The target was a GRAM domain-containing protein from Janibacter, possibly a single domain of it. Its binding site combined a largely nonpolar stretch of β-strands with neighbouring loops and helices bearing several positive charges.

Target sequence: MKSPKHLLLPGEVVQDTWFANHTQHAQRAVGGRLFLTSHRLLFEPNSIDAALAGQPWAAPLGSIDRAVVTGIDLSQFFGGGLRRRLVVSFKDGSNALFVVNGAARKAAAITAAAGR

Starting minibinder, 74 residues: MKKMIKYILDNLDEDDLELVKKYFKKSGGNPKNLSEEEKADLKELFWILFGSIPKSAFDDEFIDEFFKQFKKEQ

The two are predicted to dock like this:
Amino acid sequence: MKSPKHLLLPGEVVQDTWFANHTQHAQRAVGGRLFLTSHRLLFEPNSIDAALAGQPWAAPLGSIDRAVVTGIDLSQFFGGGLRRRLVVSFKDGSNALFVVNGAARKAAAITAAAGR
Amino acid sequence: MKKMIKYILDNLDEDDLELVKKYFKKSGGNPKNLSEEEKADLKELFWILFGSIPKSAFDDEFIDEFFKQFKKEQ
């Protein structure tokens, strides 16, 4: 299992890791890895995307309301692409948007982790 | 091209591998036997990791080399 380059919190354990594309400021699509840990959902851009202003990102599991598969912008992604859209909804009403393969399984894993 | 393909193959998760195995089996290892929609699924997988590289860079030649390397690792 790949470990993140970012420092883990004390006692934090990586539980799963996935290739993921993260939608960031100005609709930038940033490729990298999404880590589901005992404490957080953590994103690290790959070195190419990081060099082009892609940013790391993290959210405590306790801040997450749910994760679902959905479309966020139908003008850009039709058909099969919509099934890979992962929306992480936060308790404060904000969202984080990812593209991952197997989005339904991964959404369920995040939602289960958030409900603990 | 070959370094990127090795990186992808070394780091496929369970869902990624399932997708790649499905299309490799269906095509008989020849990506020309895949529809454009099926090829688009594979191209999106590559783009997920390398979002700064235009999706058009993951063309038929890229898919062909990807399948060749995948076969060697089976």

All effects on binding, like the structures themselves, came from computation and were not measured. Each design was made from the best so far, called the baseline, and compared with it. Residues belong to the binder unless labelled as the target's.

## Design 1: D16H and L49H

Histidine replaced both D16, which hydrogen-bonded to target N101, and L49, which lay against target F19 and made a backbone hydrogen bond to target N46. The pair was predicted to be damaging. No reliable binding geometry emerged, and neither change could be blamed alone.

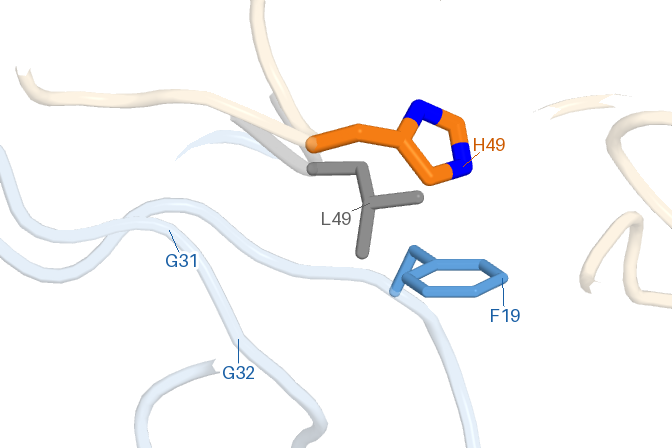
L49H is shown near target F19, G31 and G32, with the old side chain gray, the new one orange and target residues blue. The close-ups each come from a single predicted structure, whose polar contacts are dashed; a bond that most other predictions lack is treated as absent in the text.

## Design 2: D41S

D41, which formed a salt bridge with target R84, became serine. The modelled interaction was essentially unchanged. Serine made no lasting contact, while L49 gained a backbone hydrogen bond to target G32. The salt bridge seemed dispensable.

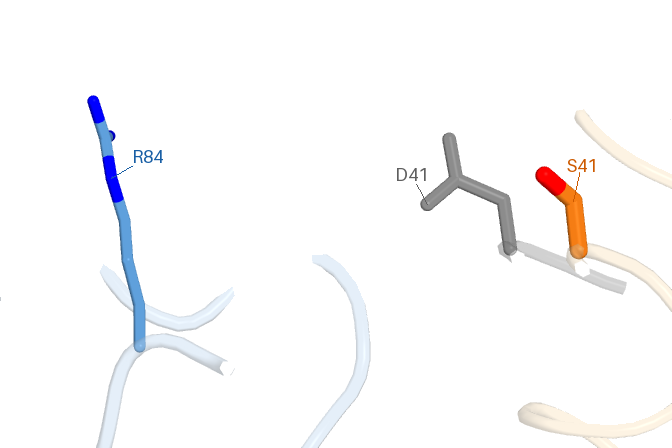
D41S is shown beside target R84.

## Design 3: D41W

The same salt-bridging aspartate became tryptophan. This was predicted to be tolerated, without benefit. The ring only grazed target R83, suggesting a peripheral position with room for small or large residues.

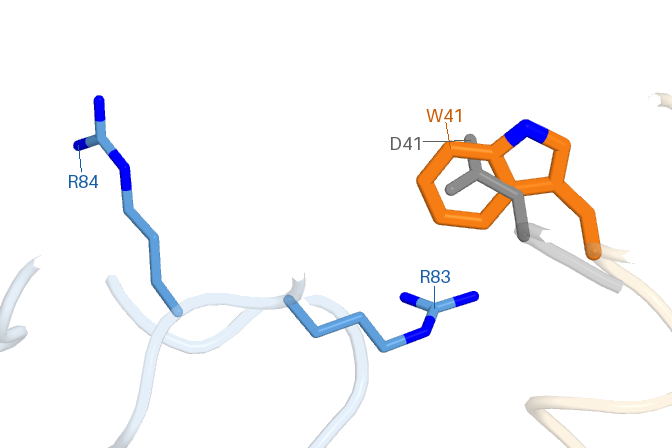
D41W is shown with target R83 and R84.

## Design 4: E18Y and E44D

Tyrosine replaced E18, which had no steady partner, and aspartate replaced E44, which rested against target R84. Predicted binding stayed level, so neither was kept. Y18 also found no partner, D44 lay against target R83, and D41 lost its salt bridge, again at no apparent cost.

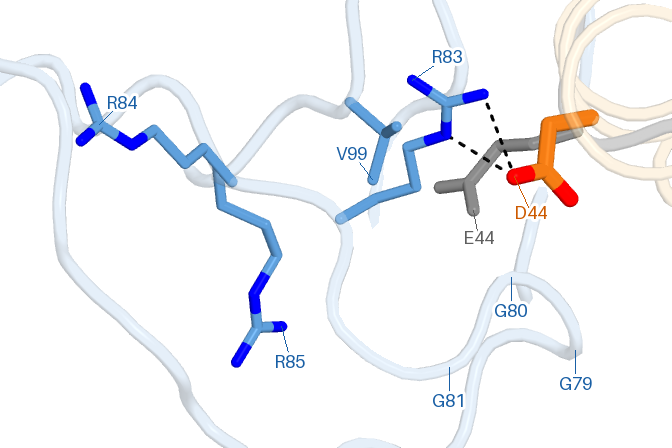
E44D is shown among target residues including R83, R84 and V99.

## Design 5: I48A

I48, nestled against target F19, A20, V99 and V100, was shortened to alanine. The modelled interaction got weaker. The binder's placement became uncertain, but a methyl group was probably too small to cover this hydrophobic patch.

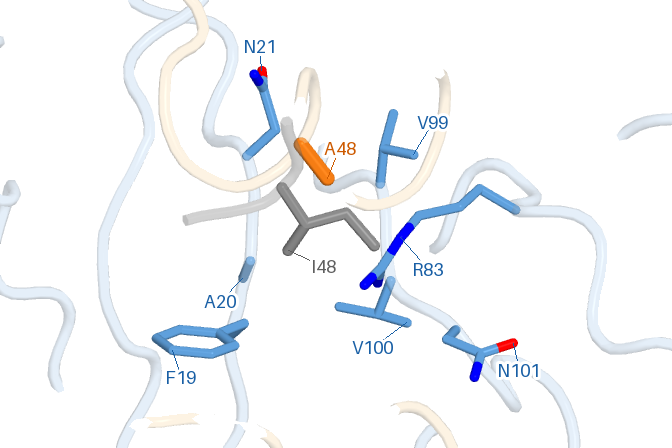
I48A is shown with target residues including F19, A20, V99 and V100.

## Design 6: D15T

Threonine replaced D15, which formed salt bridges with target R105 and K106, contacted target G102 and made a backbone hydrogen bond to target N101. The change was predicted to be damaging. New contacts could not be assigned with confidence, although a neutral side chain could not have preserved the salt bridges.

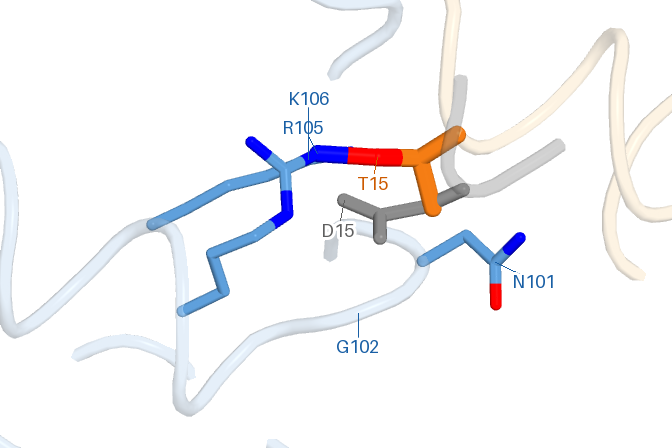
D15T is shown with target N101, G102, R105 and K106.

## Design 7: D15K

Lysine at position 15 reversed the charge facing target R105 and K106. A weaker modelled interaction followed, with no dependable geometry. Repulsion between like charges may have compounded the loss of the salt bridges.

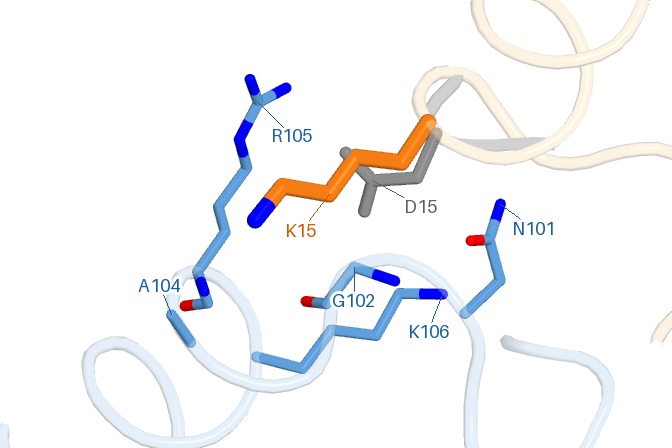
D15K is laid onto the baseline pose near target N101, R105 and K106.

## Design 8: D15Y

Tyrosine took the place of the same aspartate beside target R105 and K106. This too was predicted to be damaging, and the binding mode was unclear. Small polar, positive and aromatic replacements had all fared worse, pointing to the missing negative charge as the common cause.

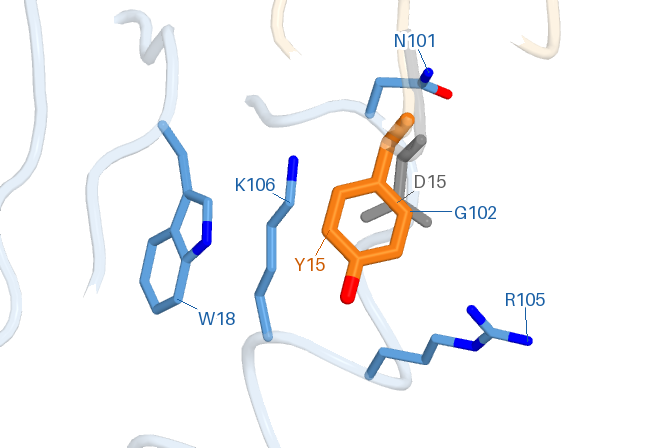
D15Y is shown with target W18, N101, G102, R105 and K106.

## Design 9: K55E

K55, a loop residue without a steady target contact, became glutamate. The modelled interaction got stronger, and this design replaced the starting sequence as the baseline. E55 merely brushed target F78, but W47 gained contact with that ring, F50 met target N46, and the L49 backbone hydrogen-bonded to target G32. Glutamate's own contact hardly explained the gain, though negative charge may have suited the site's basic loops.

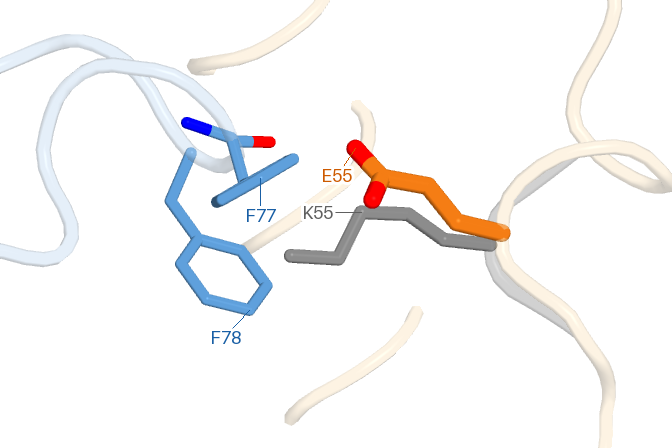
K55E is shown near target F77 and F78.

## Design 10: D16N

D16, the hydrogen-bond partner of target N101, became asparagine. The change was predicted to be damaging, and the binder could not be placed reliably. Asparagine has nearly the same shape but is neutral and exchanges an acceptor oxygen for a donor group, so the charge or the bonding pattern probably mattered.

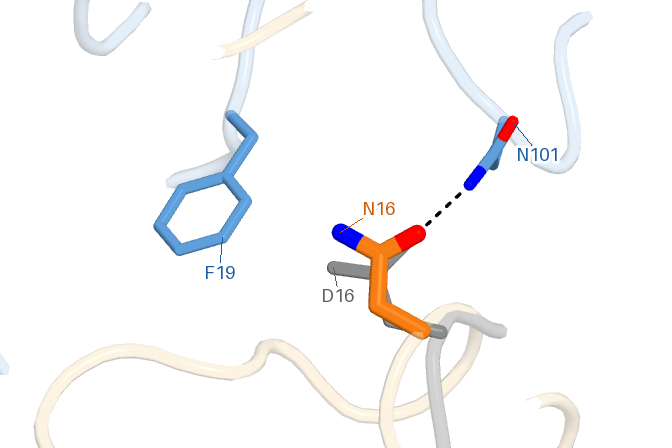
D16N is shown with target F19 and N101.

## Design 11: I48Q

Glutamine replaced I48 against target F19, A20, V99 and V100. The modelled interaction got much weaker, leaving no trustworthy arrangement to inspect. Burying an amide without hydrogen-bond partners is costly. Together with the alanine result, this suggested that the position needed both bulk and nonpolar character.

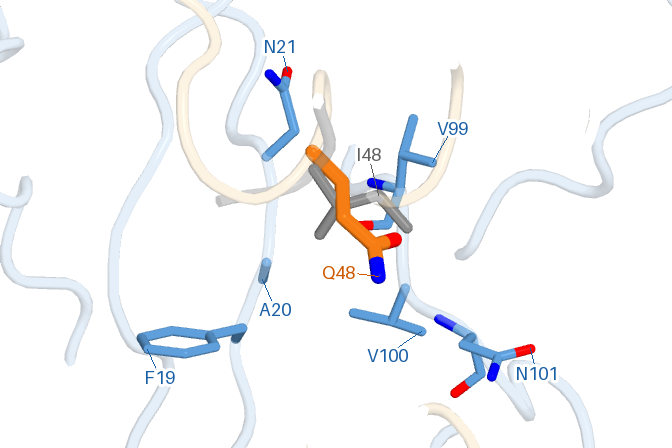
I48Q is shown among target residues including F19, A20, V99 and V100.

## Design 12: A40Q and W47L

A40, which made no lasting contact, became glutamine, while W47, which lay across target N21, A29, F78 and V99, became leucine. Together they were predicted to be damaging. Q40 found no partner, L47 scarcely reached target N21, and L49 lost its contacts with target G32. Removing the broad indole surface was a plausible cause, although it was not tested alone.

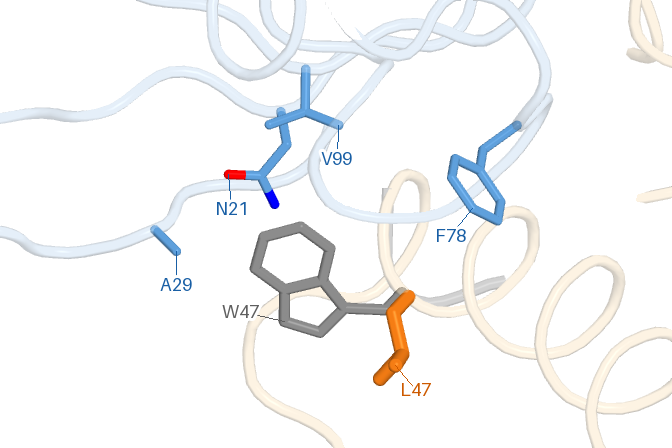
W47L is shown with target N21, A29, F78 and V99.

## Design 13: E44L

Leucine replaced E44, which in this baseline formed a salt bridge with target R84. The change was predicted to be tolerated but was not kept. Leucine lightly touched target R83 and V99, so either the bridge contributed little or these slight contacts made up for it.

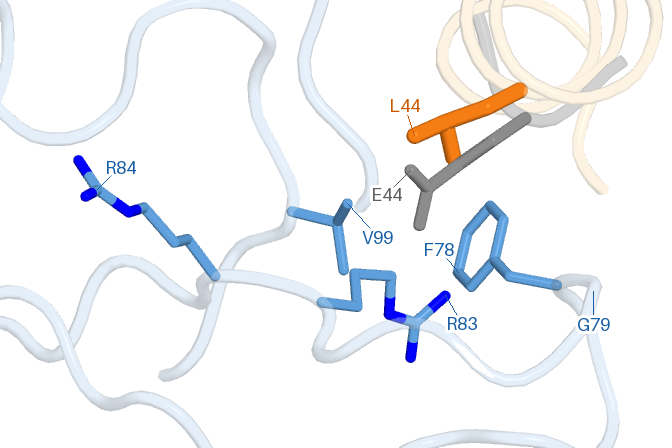
E44L is shown near target R83, R84 and V99.

## Design 14: E37I and E44F

Isoleucine replaced E37, which had no steady partner, and phenylalanine replaced E44, the partner of target R84. The pair was predicted to be advantageous, and both entered the baseline. I37 stayed off the interface, while F44 settled against target R83 and V99. D41 gained a salt bridge to target R83, and W47 lost contact with target F78 and V99. The aromatic ring may have covered more surface than leucine could, but a contribution from I37 could not be excluded.

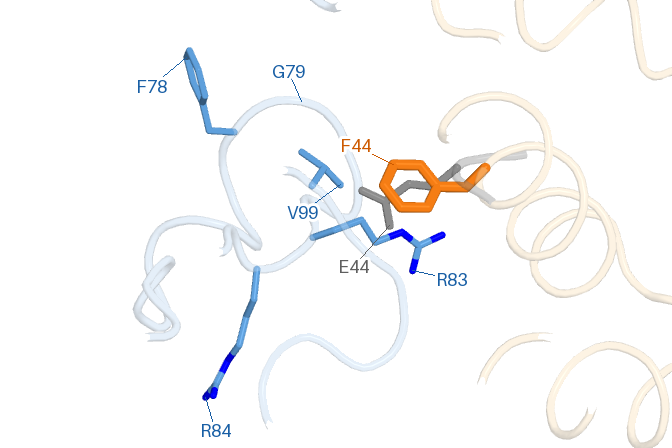
E44F is shown near target F78, R83, R84 and V99.

## Design 15: L49A

Alanine replaced L49, which touched target F19 and G32 and made backbone hydrogen bonds to target G32 and N46. The modelled interaction got much stronger, and the change joined the baseline. A49 retained those bonds and the contact with target F19. Elsewhere, M4 reached target I48, Y7 met target F19 and W47 regained target V99, although some contacts disappeared, including the hydrogen bond from Y7 to target R33. Backbone bonds do not require a large side chain, and removing bulk probably let the surrounding surfaces fit more closely.

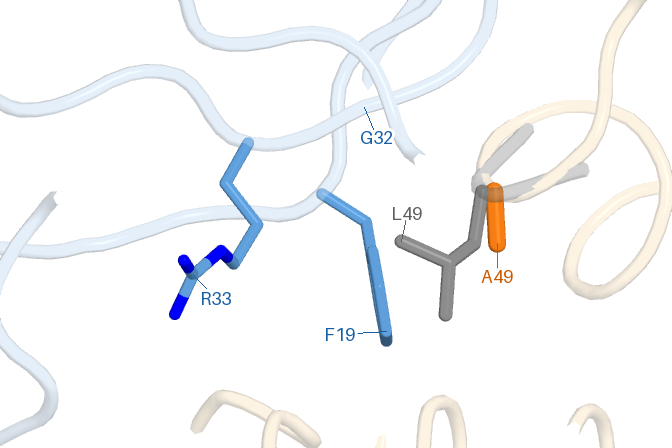
L49A is shown with target F19, G32 and R33.

## Design 16: G51Q and E55I

Glutamine replaced G51, whose backbone hydrogen-bonded to target D49, and isoleucine replaced E55, which by now formed a salt bridge with target R83. The combination was predicted to be severely damaging. Q51 kept the backbone bond and lay against target N21, A29, V30 and G31, while I55 met target F77 and F78. W47, however, lost target N21, A29 and V99. Glutamine may have crowded out the tryptophan, though the lost salt bridge could also have mattered.

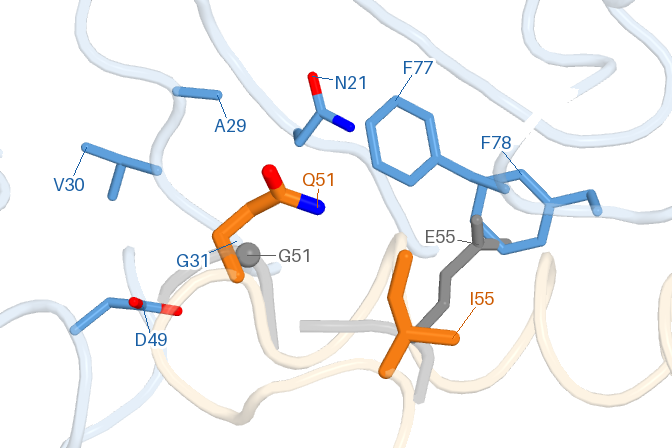
G51Q and E55I are shown with target residues including N21, A29, D49, F77 and F78.

## Design 17: F44L and I53N

F44, resting on target R83 and V99, became leucine, and I53, which skimmed target I48, became asparagine. The modelled interaction got far weaker. The binder shifted, with L44 just reaching target F78 and N53 hydrogen-bonding to target D49. M4, Y7 and W47 lost contact with target I48, N46 and N21, respectively. Either the missing ring or the new polar bond could have disturbed the fit.

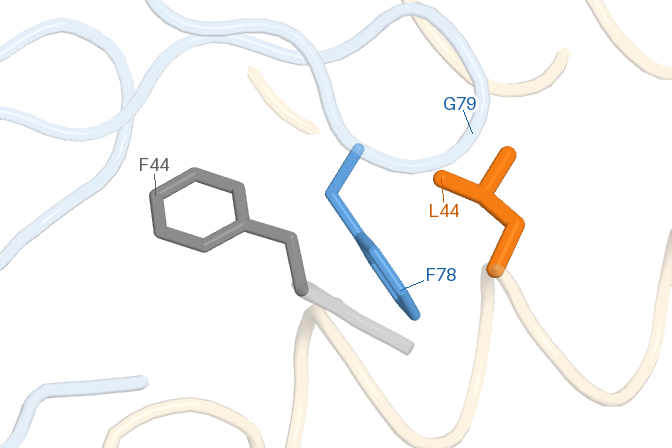
F44L is shown near target F78 and G79, with the old binder laid onto the new pose.

## The final design and the target's preferences

Design 15 was the best overall. It carried E37I, E44F, L49A and K55E, and its modelled interaction was much stronger than that of the starting binder.

Final sequence: MKKMIKYILDNLDEDDLELVKKYFKKSGGNPKNLSEIEKADLKFLFWIAFGSIPESAFDDEFIDEFFKQFKKEQ

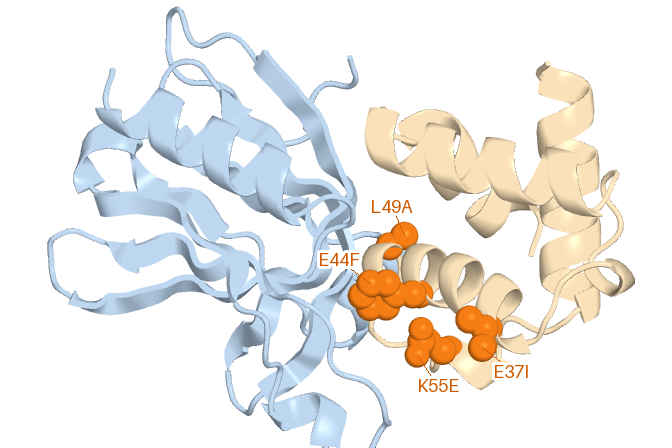
The final complex is shown with the target pale blue, the binder pale orange and side chains that differ from the start as orange spheres.

The predictions favored a hydrophobic centre flanked by acidic residues. At the centre, they preferred a bulky nonpolar I48 against target F19, A20, V99 and V100, beside a small A49 whose backbone bonded to target G32 and N46. Paired changes suggested, less firmly, aromatic rings at positions 44 and 47 and glycine at 51. On the flanks, the predictions favored D15 facing target R105 and K106, D16 bonding to target N101, and glutamate over lysine at 55, near target R83. Position 41 accepted very different side chains. The changes to avoid, on this computed evidence, were removing the charge at 15 or 16, making 48 small or polar, restoring leucine's bulk at 49, and probably shrinking or crowding W47.